Student: What surface does this nanobody cover on its target, the SMI1-KNR4 cell-wall protein from Lentzea?

The target sequence is MDLVDTWRALLGDVGKPAPQVDWAAVEAELGTALPADYRVLAENYPGLDIGQFLSVFHPVSSGPDEFSLREFAEQTLGNLRKLREDVPGLIPHPLHPEPGGVLPWGVTDNNDFLCWLRKGEPDEWPVVVTSVHEWWVHEGNMQSFLVGVLKREIVCPLFPDDFPDEDVVVESV

The starting nanobody is QVQLVETGGGLVQPGGSLRLSCTASGFTIVPLNTTWYRQAPGKQRELVAVIRALNGKTNYTDSVRGRFTISRDNTKNMVYLQMNSLKPEDTAVYYCNVPNSDSWGQGTQVTVSS

Modelled complex:
């Protein structure tokens, strides 16, 4: 099953078109290429609110109240660098743009951060989930993480026991 | 360690208005889910309003809905609580909070009295 078919089967129709993305500009601004599974997601879906809990940022904000991927990532990374300075050893990974650094792409309502761990080629990047005091690695790409979590085949220890609901609702921003 | 600073409290007459502000020094709170709480003497802390990181969507406890508005200013790293049509039962210390931060500021006192 190709990337787009897998996303459509998982997320359904959110009733709002994806904004057009200039990938060359996005990747230049971030200083890295992005994985194919995310690029296909962003070409087919706007920013997403999954189960009124898990937020996935889009490269193009739809309005002044929505953060873009870059805006969210830069501000989150700034906060993580501050915490790393203040508490040596708290952050067990490099921080983008450092080689092998984490690059945030999502957040939960509890302010758990969902990141790529930029080890290897973009399509090989695993997912890291963190509350900053706890860090967890999913040994797979973003699509496999979201499929696994939403089908209850993977248990992320940072997420509450009641997420996802049996009939999780996926909405546009 | 996140240190939150609330300001803008004071003494007002019933029916009056106040705007509370929340920020953190050296830490950006605006892209995070942020909550206002209040605590009256001898009572438990009560949720007042929430603003969500992704899209700025807001929610309110029933007793303030339609009177209070939570908002944010991305350029100033500020979250606000606009309180209109204040009532004596709104008298409390108001706190902003960022989930997972484990930190509470000193809060700001709001007193509504005739």

Tutor: It covers one face of a helix, including Q75, N79 and L83, and the neighbouring strands and loops, where F57, F67 and F113 lie among polar residues such as D49, D109 and N111. Numbering is sequential along each chain, with no antibody scheme. Every structure and binding effect here comes from a computer prediction, and none is measured.

Student: What happens with F27N in CDR1 and R52Y in CDR2?

Tutor: The variant ranks far lower. In the starting design, binder F27 rests against the target's N79 and L83, and R52 forms salt bridges with its D49 and D109. Removing both a hydrophobic contact and a complementary charge is plausibly costly, but the variant has no reliable pose to inspect.

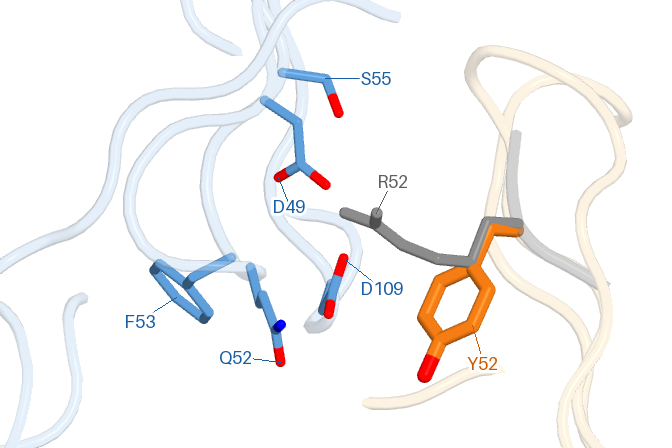
R52Y is shown by target D49 and D109, with the old side chain gray, the new one orange and target residues blue. Dashes in these pictures mark polar contacts in a single prediction; the description keeps to bonds found in a majority of the models.

Student: And G26T in CDR1 with V98G in CDR3?

Tutor: Predicted affinity falls sharply, again without a dependable pose. Binder G26 only grazes target K82, and V98 only grazes target N111, so contacts explain little. Exchanging glycines in or out may disturb the loops' shapes.

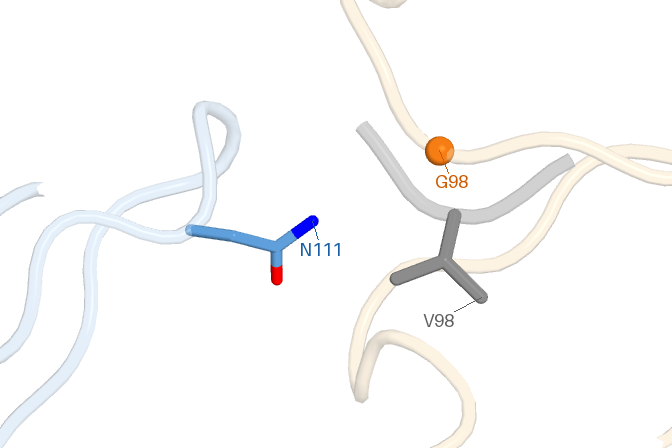
V98G is shown beside target N111.

Student: What about T28H and P31I, both in CDR1?

Tutor: This variant ranks higher and becomes the working design. H28 keeps the backbone hydrogen bond to target N79 and adds side-chain contact with Q75 and N79. I31 lies against target F67 and Q75, as proline did, while binder L54 gains contact with target D49. A closer fit along the helix may help, though neither edit can be credited alone.

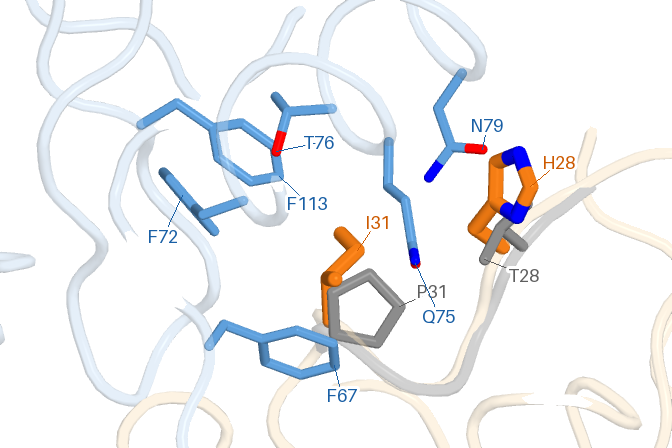
P31I and T28H are shown near target F67, Q75 and N79.

Student: How do A53S and N55R fare in CDR2?

Tutor: The modelled interface deteriorates badly. Binder A53 brushed the target's F57, F67 and V107, whereas serine makes no lasting contact. R55 replaces a lightly engaged asparagine, leans on target V173 and forms a salt bridge with D49. However, binder P99 loses its backbone hydrogen bond to target N111, and framework R72 leaves target F67. The new charge pair seems not to repay these disruptions.

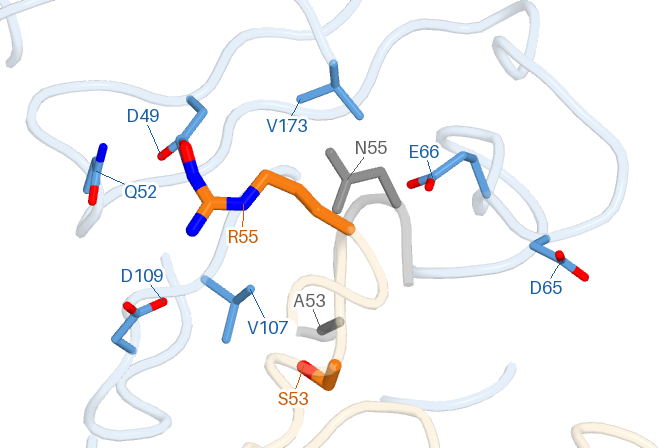
N55R and A53S are shown with target D49, V107 and V173.

Student: Suppose R52Y is paired with N100H in CDR3?

Tutor: That is expected to be a much weaker binder. Y52 touches target D109 but cannot make arginine's salt bridges. Binder N100 hydrogen-bonded to target D112 and the N110 backbone; histidine instead meets F113, S131 and V132, bonding to the S131 backbone. Binder N33 and P99 also lose hydrogen bonds to target N111, suggesting that this polar network tolerates rearrangement poorly.

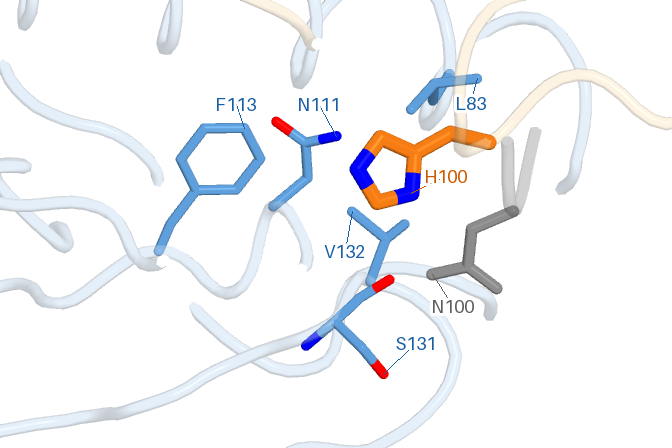
N100H is shown near target F113, S131 and V132, with the old binder laid onto the new pose.

Student: What do H28T and I31G do?

Tutor: Predicted affinity is about unchanged, so the working design stays. T28 retains contact with target Q75 and the backbone bond to N79. G31 gives up isoleucine's contact with target F67 but bonds to Q75 through its backbone. That bond may offset the lost packing, so bulk here appears optional.

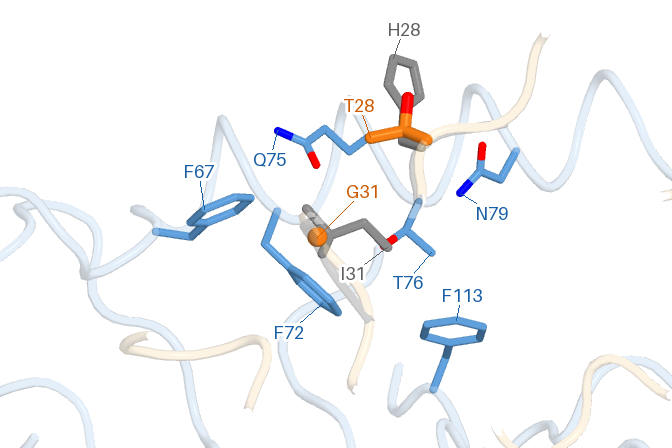
I31G and H28T are shown with target F67, Q75 and N79.

Student: And I31M with its neighbour L32I?

Tutor: The pair is predicted to weaken binding. M31 keeps the contacts with target F67 and Q75 and extends to E71. I32 still touches target N111 but loses leucine's contact with F113, and binder V30 loses target F67. Isoleucine branches closer to the backbone than leucine, which may make it a poorer fit against F113.

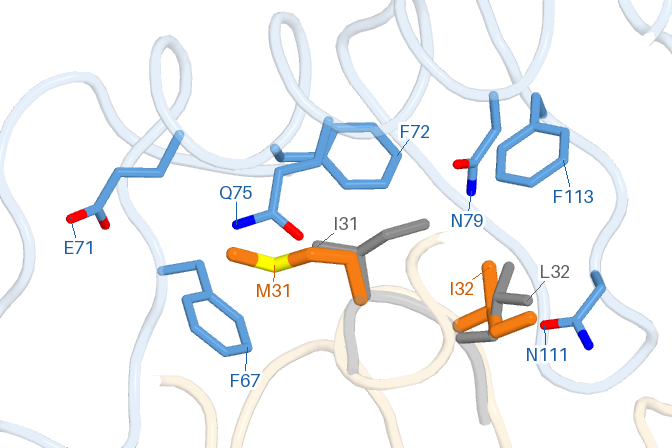
I31M and L32I are shown near target F67, E71, N111 and F113.

Student: What comes of L32A together with L54G in CDR2?

Tutor: The variant drops far down the ranking. A32 touches target N111 but falls short of F113. G54 preserves the backbone hydrogen bond with target F67, yet loses leucine's contacts with the target's D49, S55, F57 and V173. Binder N33 also loses bonds to target T108 and N111. The leucines probably supply hydrophobic packing that backbone bonding cannot replace.

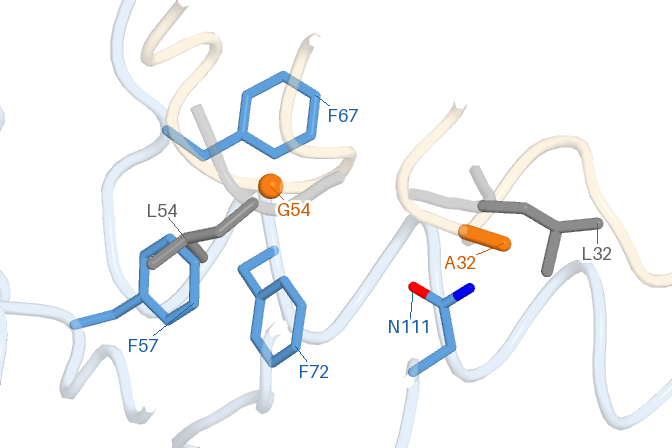
L54G and L32A are shown near target F57, F67 and N111, with the old binder laid onto the new pose.

Student: How about N55D and K57R in CDR2?

Tutor: The modelled interface improves, and both edits enter the working design. Binder K57 only skimmed target S172; arginine bonds to that backbone and forms salt bridges with target D49 and E171. Its broad, positive tip suits this acidic patch. D55 sits more firmly against target E66 and V173 than asparagine did, although charge cannot explain an acid suiting E66. Their separate contributions are unknown.

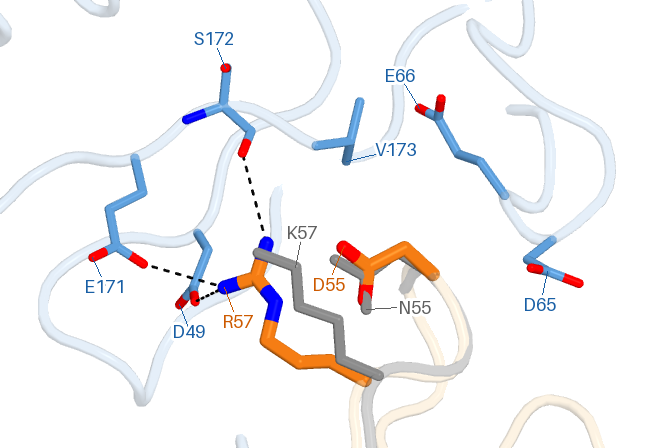
N55D and K57R are shown with target D49, E66, E171 and S172.

Student: What if H28T is combined with I29L in CDR1?

Tutor: Predicted affinity rises, and both edits are carried forward. T28 keeps target Q75 and the backbone bond to N79, while neither residue at binder position 29 engages the target consistently. Binder V30 and L54 even lose contacts with target F67 and D49, respectively. The contacts do not explain the gain; leucine might support the loop from within.

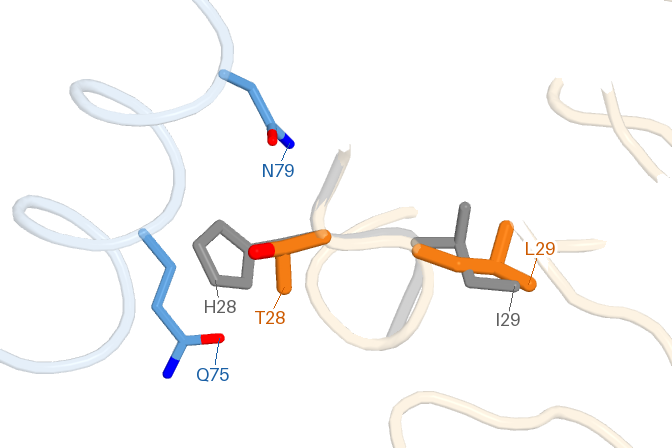
H28T and I29L are shown near target Q75 and N79.

Student: What is the result of I31Y and D55V?

Tutor: The variant ranks much lower. In the working design, I31 now meets target F72 as well as F67 and Q75; tyrosine trades F72 for E71. V55 touches target E66 and V173 just as aspartate did. The ring may fit poorly, or position 55 may prefer a polar group, but the contacts cannot decide.

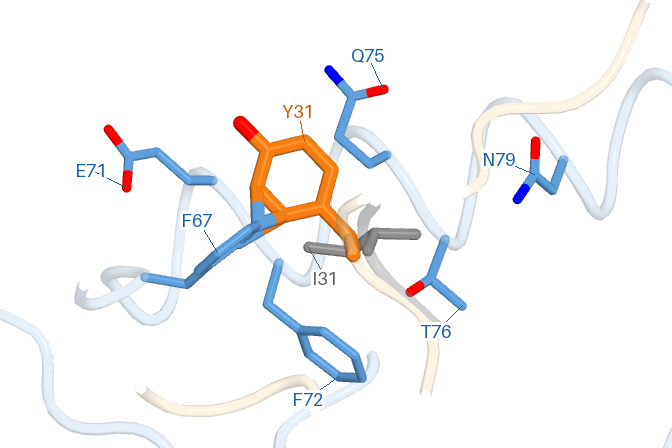
I31Y is shown with target F67, E71, F72 and Q75.

Student: And L32N with A53F?

Tutor: Together they are predicted to weaken binding greatly. N32 gains a hydrogen bond to target N111 but abandons F113. F53 presses against the target's F57, F72 and V107, where alanine had little contact. Meanwhile binder N33 loses bonds to target T108 and N111, so the added bulk may displace its neighbours.

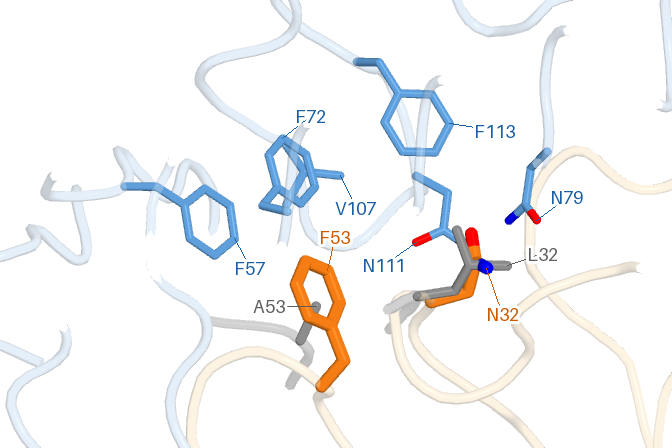
L32N and A53F are shown near target F57, F72, V107 and F113.

Student: How do T28N and N33S in CDR1 compare?

Tutor: Predicted affinity falls steeply. N28 keeps threonine's contacts and adds a hydrogen bond to target Q75. S33 bonds to the target's D109 backbone, but loses asparagine's side-chain bonds to N111 and the T108 backbone. An amide can donate and accept hydrogen bonds farther out than serine's hydroxyl, which may matter here.

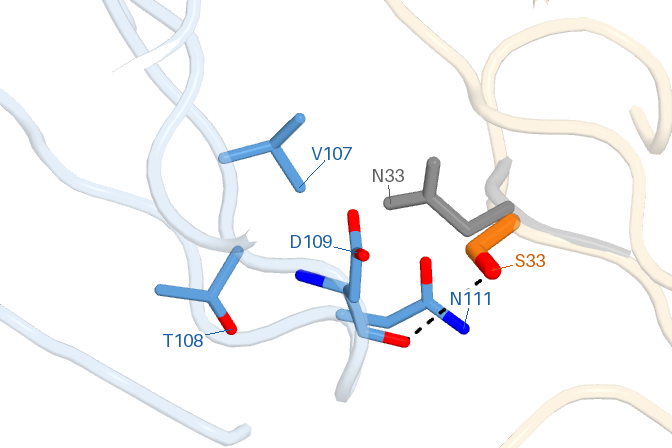
N33S is shown with target T108, D109 and N111.

Student: What about V30F and N33R in the same loop?

Tutor: The modelled interface deteriorates severely. F30 contacts the target's F67, F72, Q75 and F113, a region valine only skirted. R33 forms a salt bridge with target D109 but loses all of asparagine's hydrogen bonds to T108 and N111. Binder I31 also leaves target F72. The larger residues seem to gain contacts at the expense of the original fit.

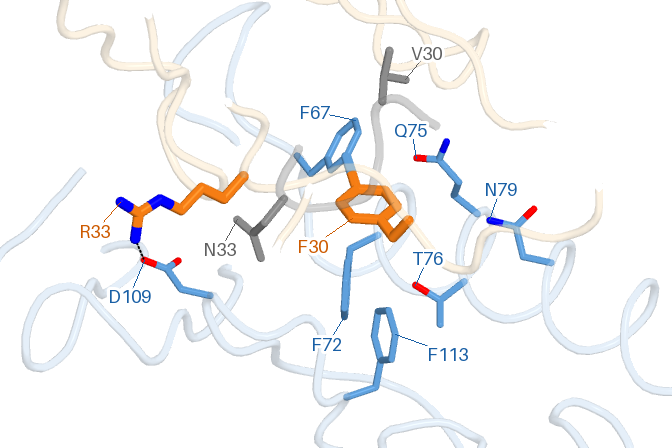
N33R and V30F are shown near target F67, F72, D109 and F113.

Student: What follows from F27V and I31L?

Tutor: A far weaker binder is expected. V27 touches target N79 but no longer reaches L83. L31 keeps isoleucine's partners and adds target T76, while binder D55 loses target E66. The missing ring over L83 is a plausible cause, though the edits are not separated.

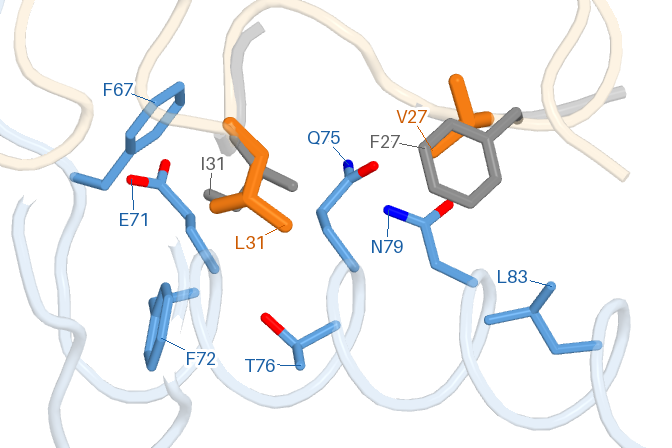
I31L and F27V are shown with target F72, T76, N79 and L83.

Student: And G26E with R57N?

Tutor: The variant ranks about level, and the working design is retained. E26 forms a salt bridge with target K82, which glycine hardly reached. N57 loses arginine's links to target D49, E171 and S172. The gain and loss may cancel, or neither site may matter much.

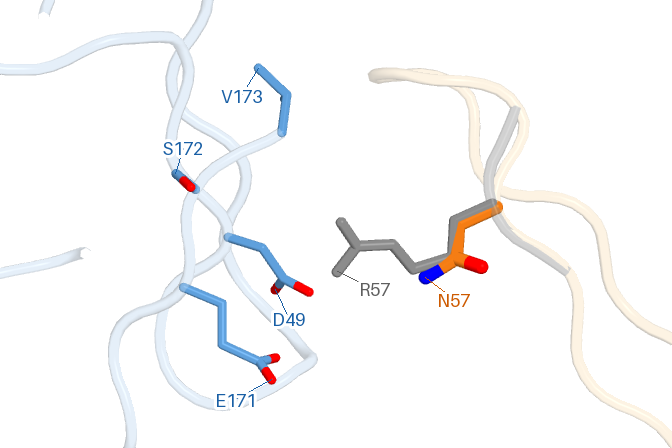
R57N is shown with target D49, E171 and S172.

Student: What do N33I and D55G do?

Tutor: They are predicted to weaken binding substantially. I33 touches target D109 and N111 and keeps its backbone bond to N111, but has no side-chain hydrogen bonding. G55 swaps contact with target E66 and V173 for a backbone bond to E66. Binder L54 and R72 lose their bonds to the target's F67 and D65 backbones, so both loops may be unsettled.

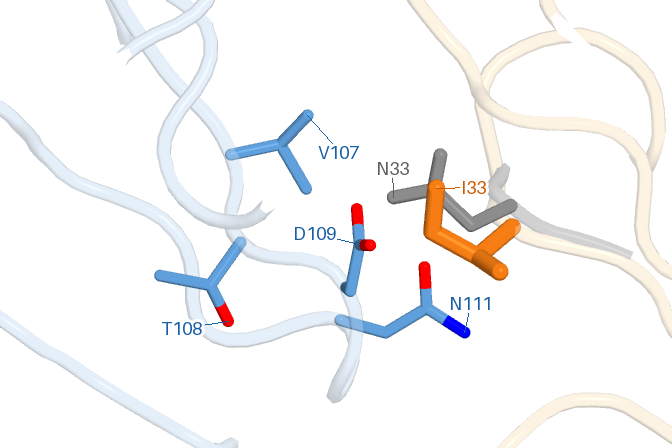
N33I is shown with target T108, D109 and N111.

Student: Which design ranks highest overall?

Tutor: The working design, carrying I29L, P31I, N55D and K57R, with threonine restored at 28. It ranks far above the start, and its interface is predicted with confidence.

Its sequence is QVQLVETGGGLVQPGGSLRLSCTASGFTLVILNTTWYRQAPGKQRELVAVIRALDGRTNYTDSVRGRFTISRDNTKNMVYLQMNSLKPEDTAVYYCNVPNSDSWGQGTQVTVSS

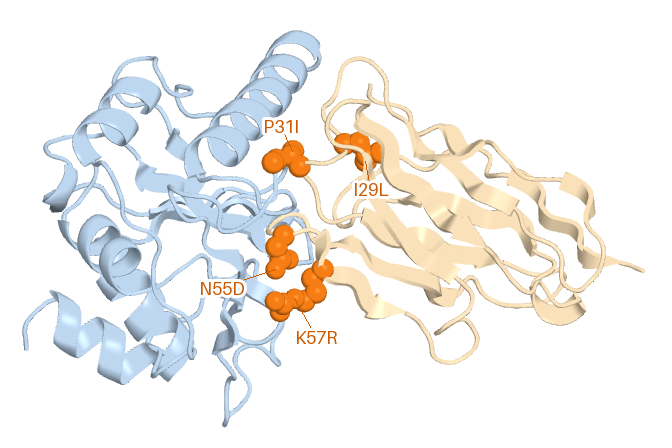
The whole final complex shows the target in pale blue and the binder in pale orange, with side chains that differ from the start as orange spheres.

Student: So what does this target want from a binder?

Tutor: The edits all came in pairs, so individual preferences are inferences. The predictions favor hydrophobic side chains of the right reach: binder F27 over target L83, L32 against target F113, and L54 against target F57 and V173. They favor binder N33 bonding to target T108 and N111, with P99 and N100 engaging the target's N110 to D112, and binder R52 pairing with target D49 and D109.

The best design also has T28 and I31 along the target helix, L29 away from the interface, and D55 and R57 near the target's acidic edge, although variants with G31 or N57 hold their rank. The predictions argue against shrinking the hydrophobic anchors, replacing binder N33 or R52, or putting large rings at binder positions 30, 31 or 53, even when doing so creates new contacts.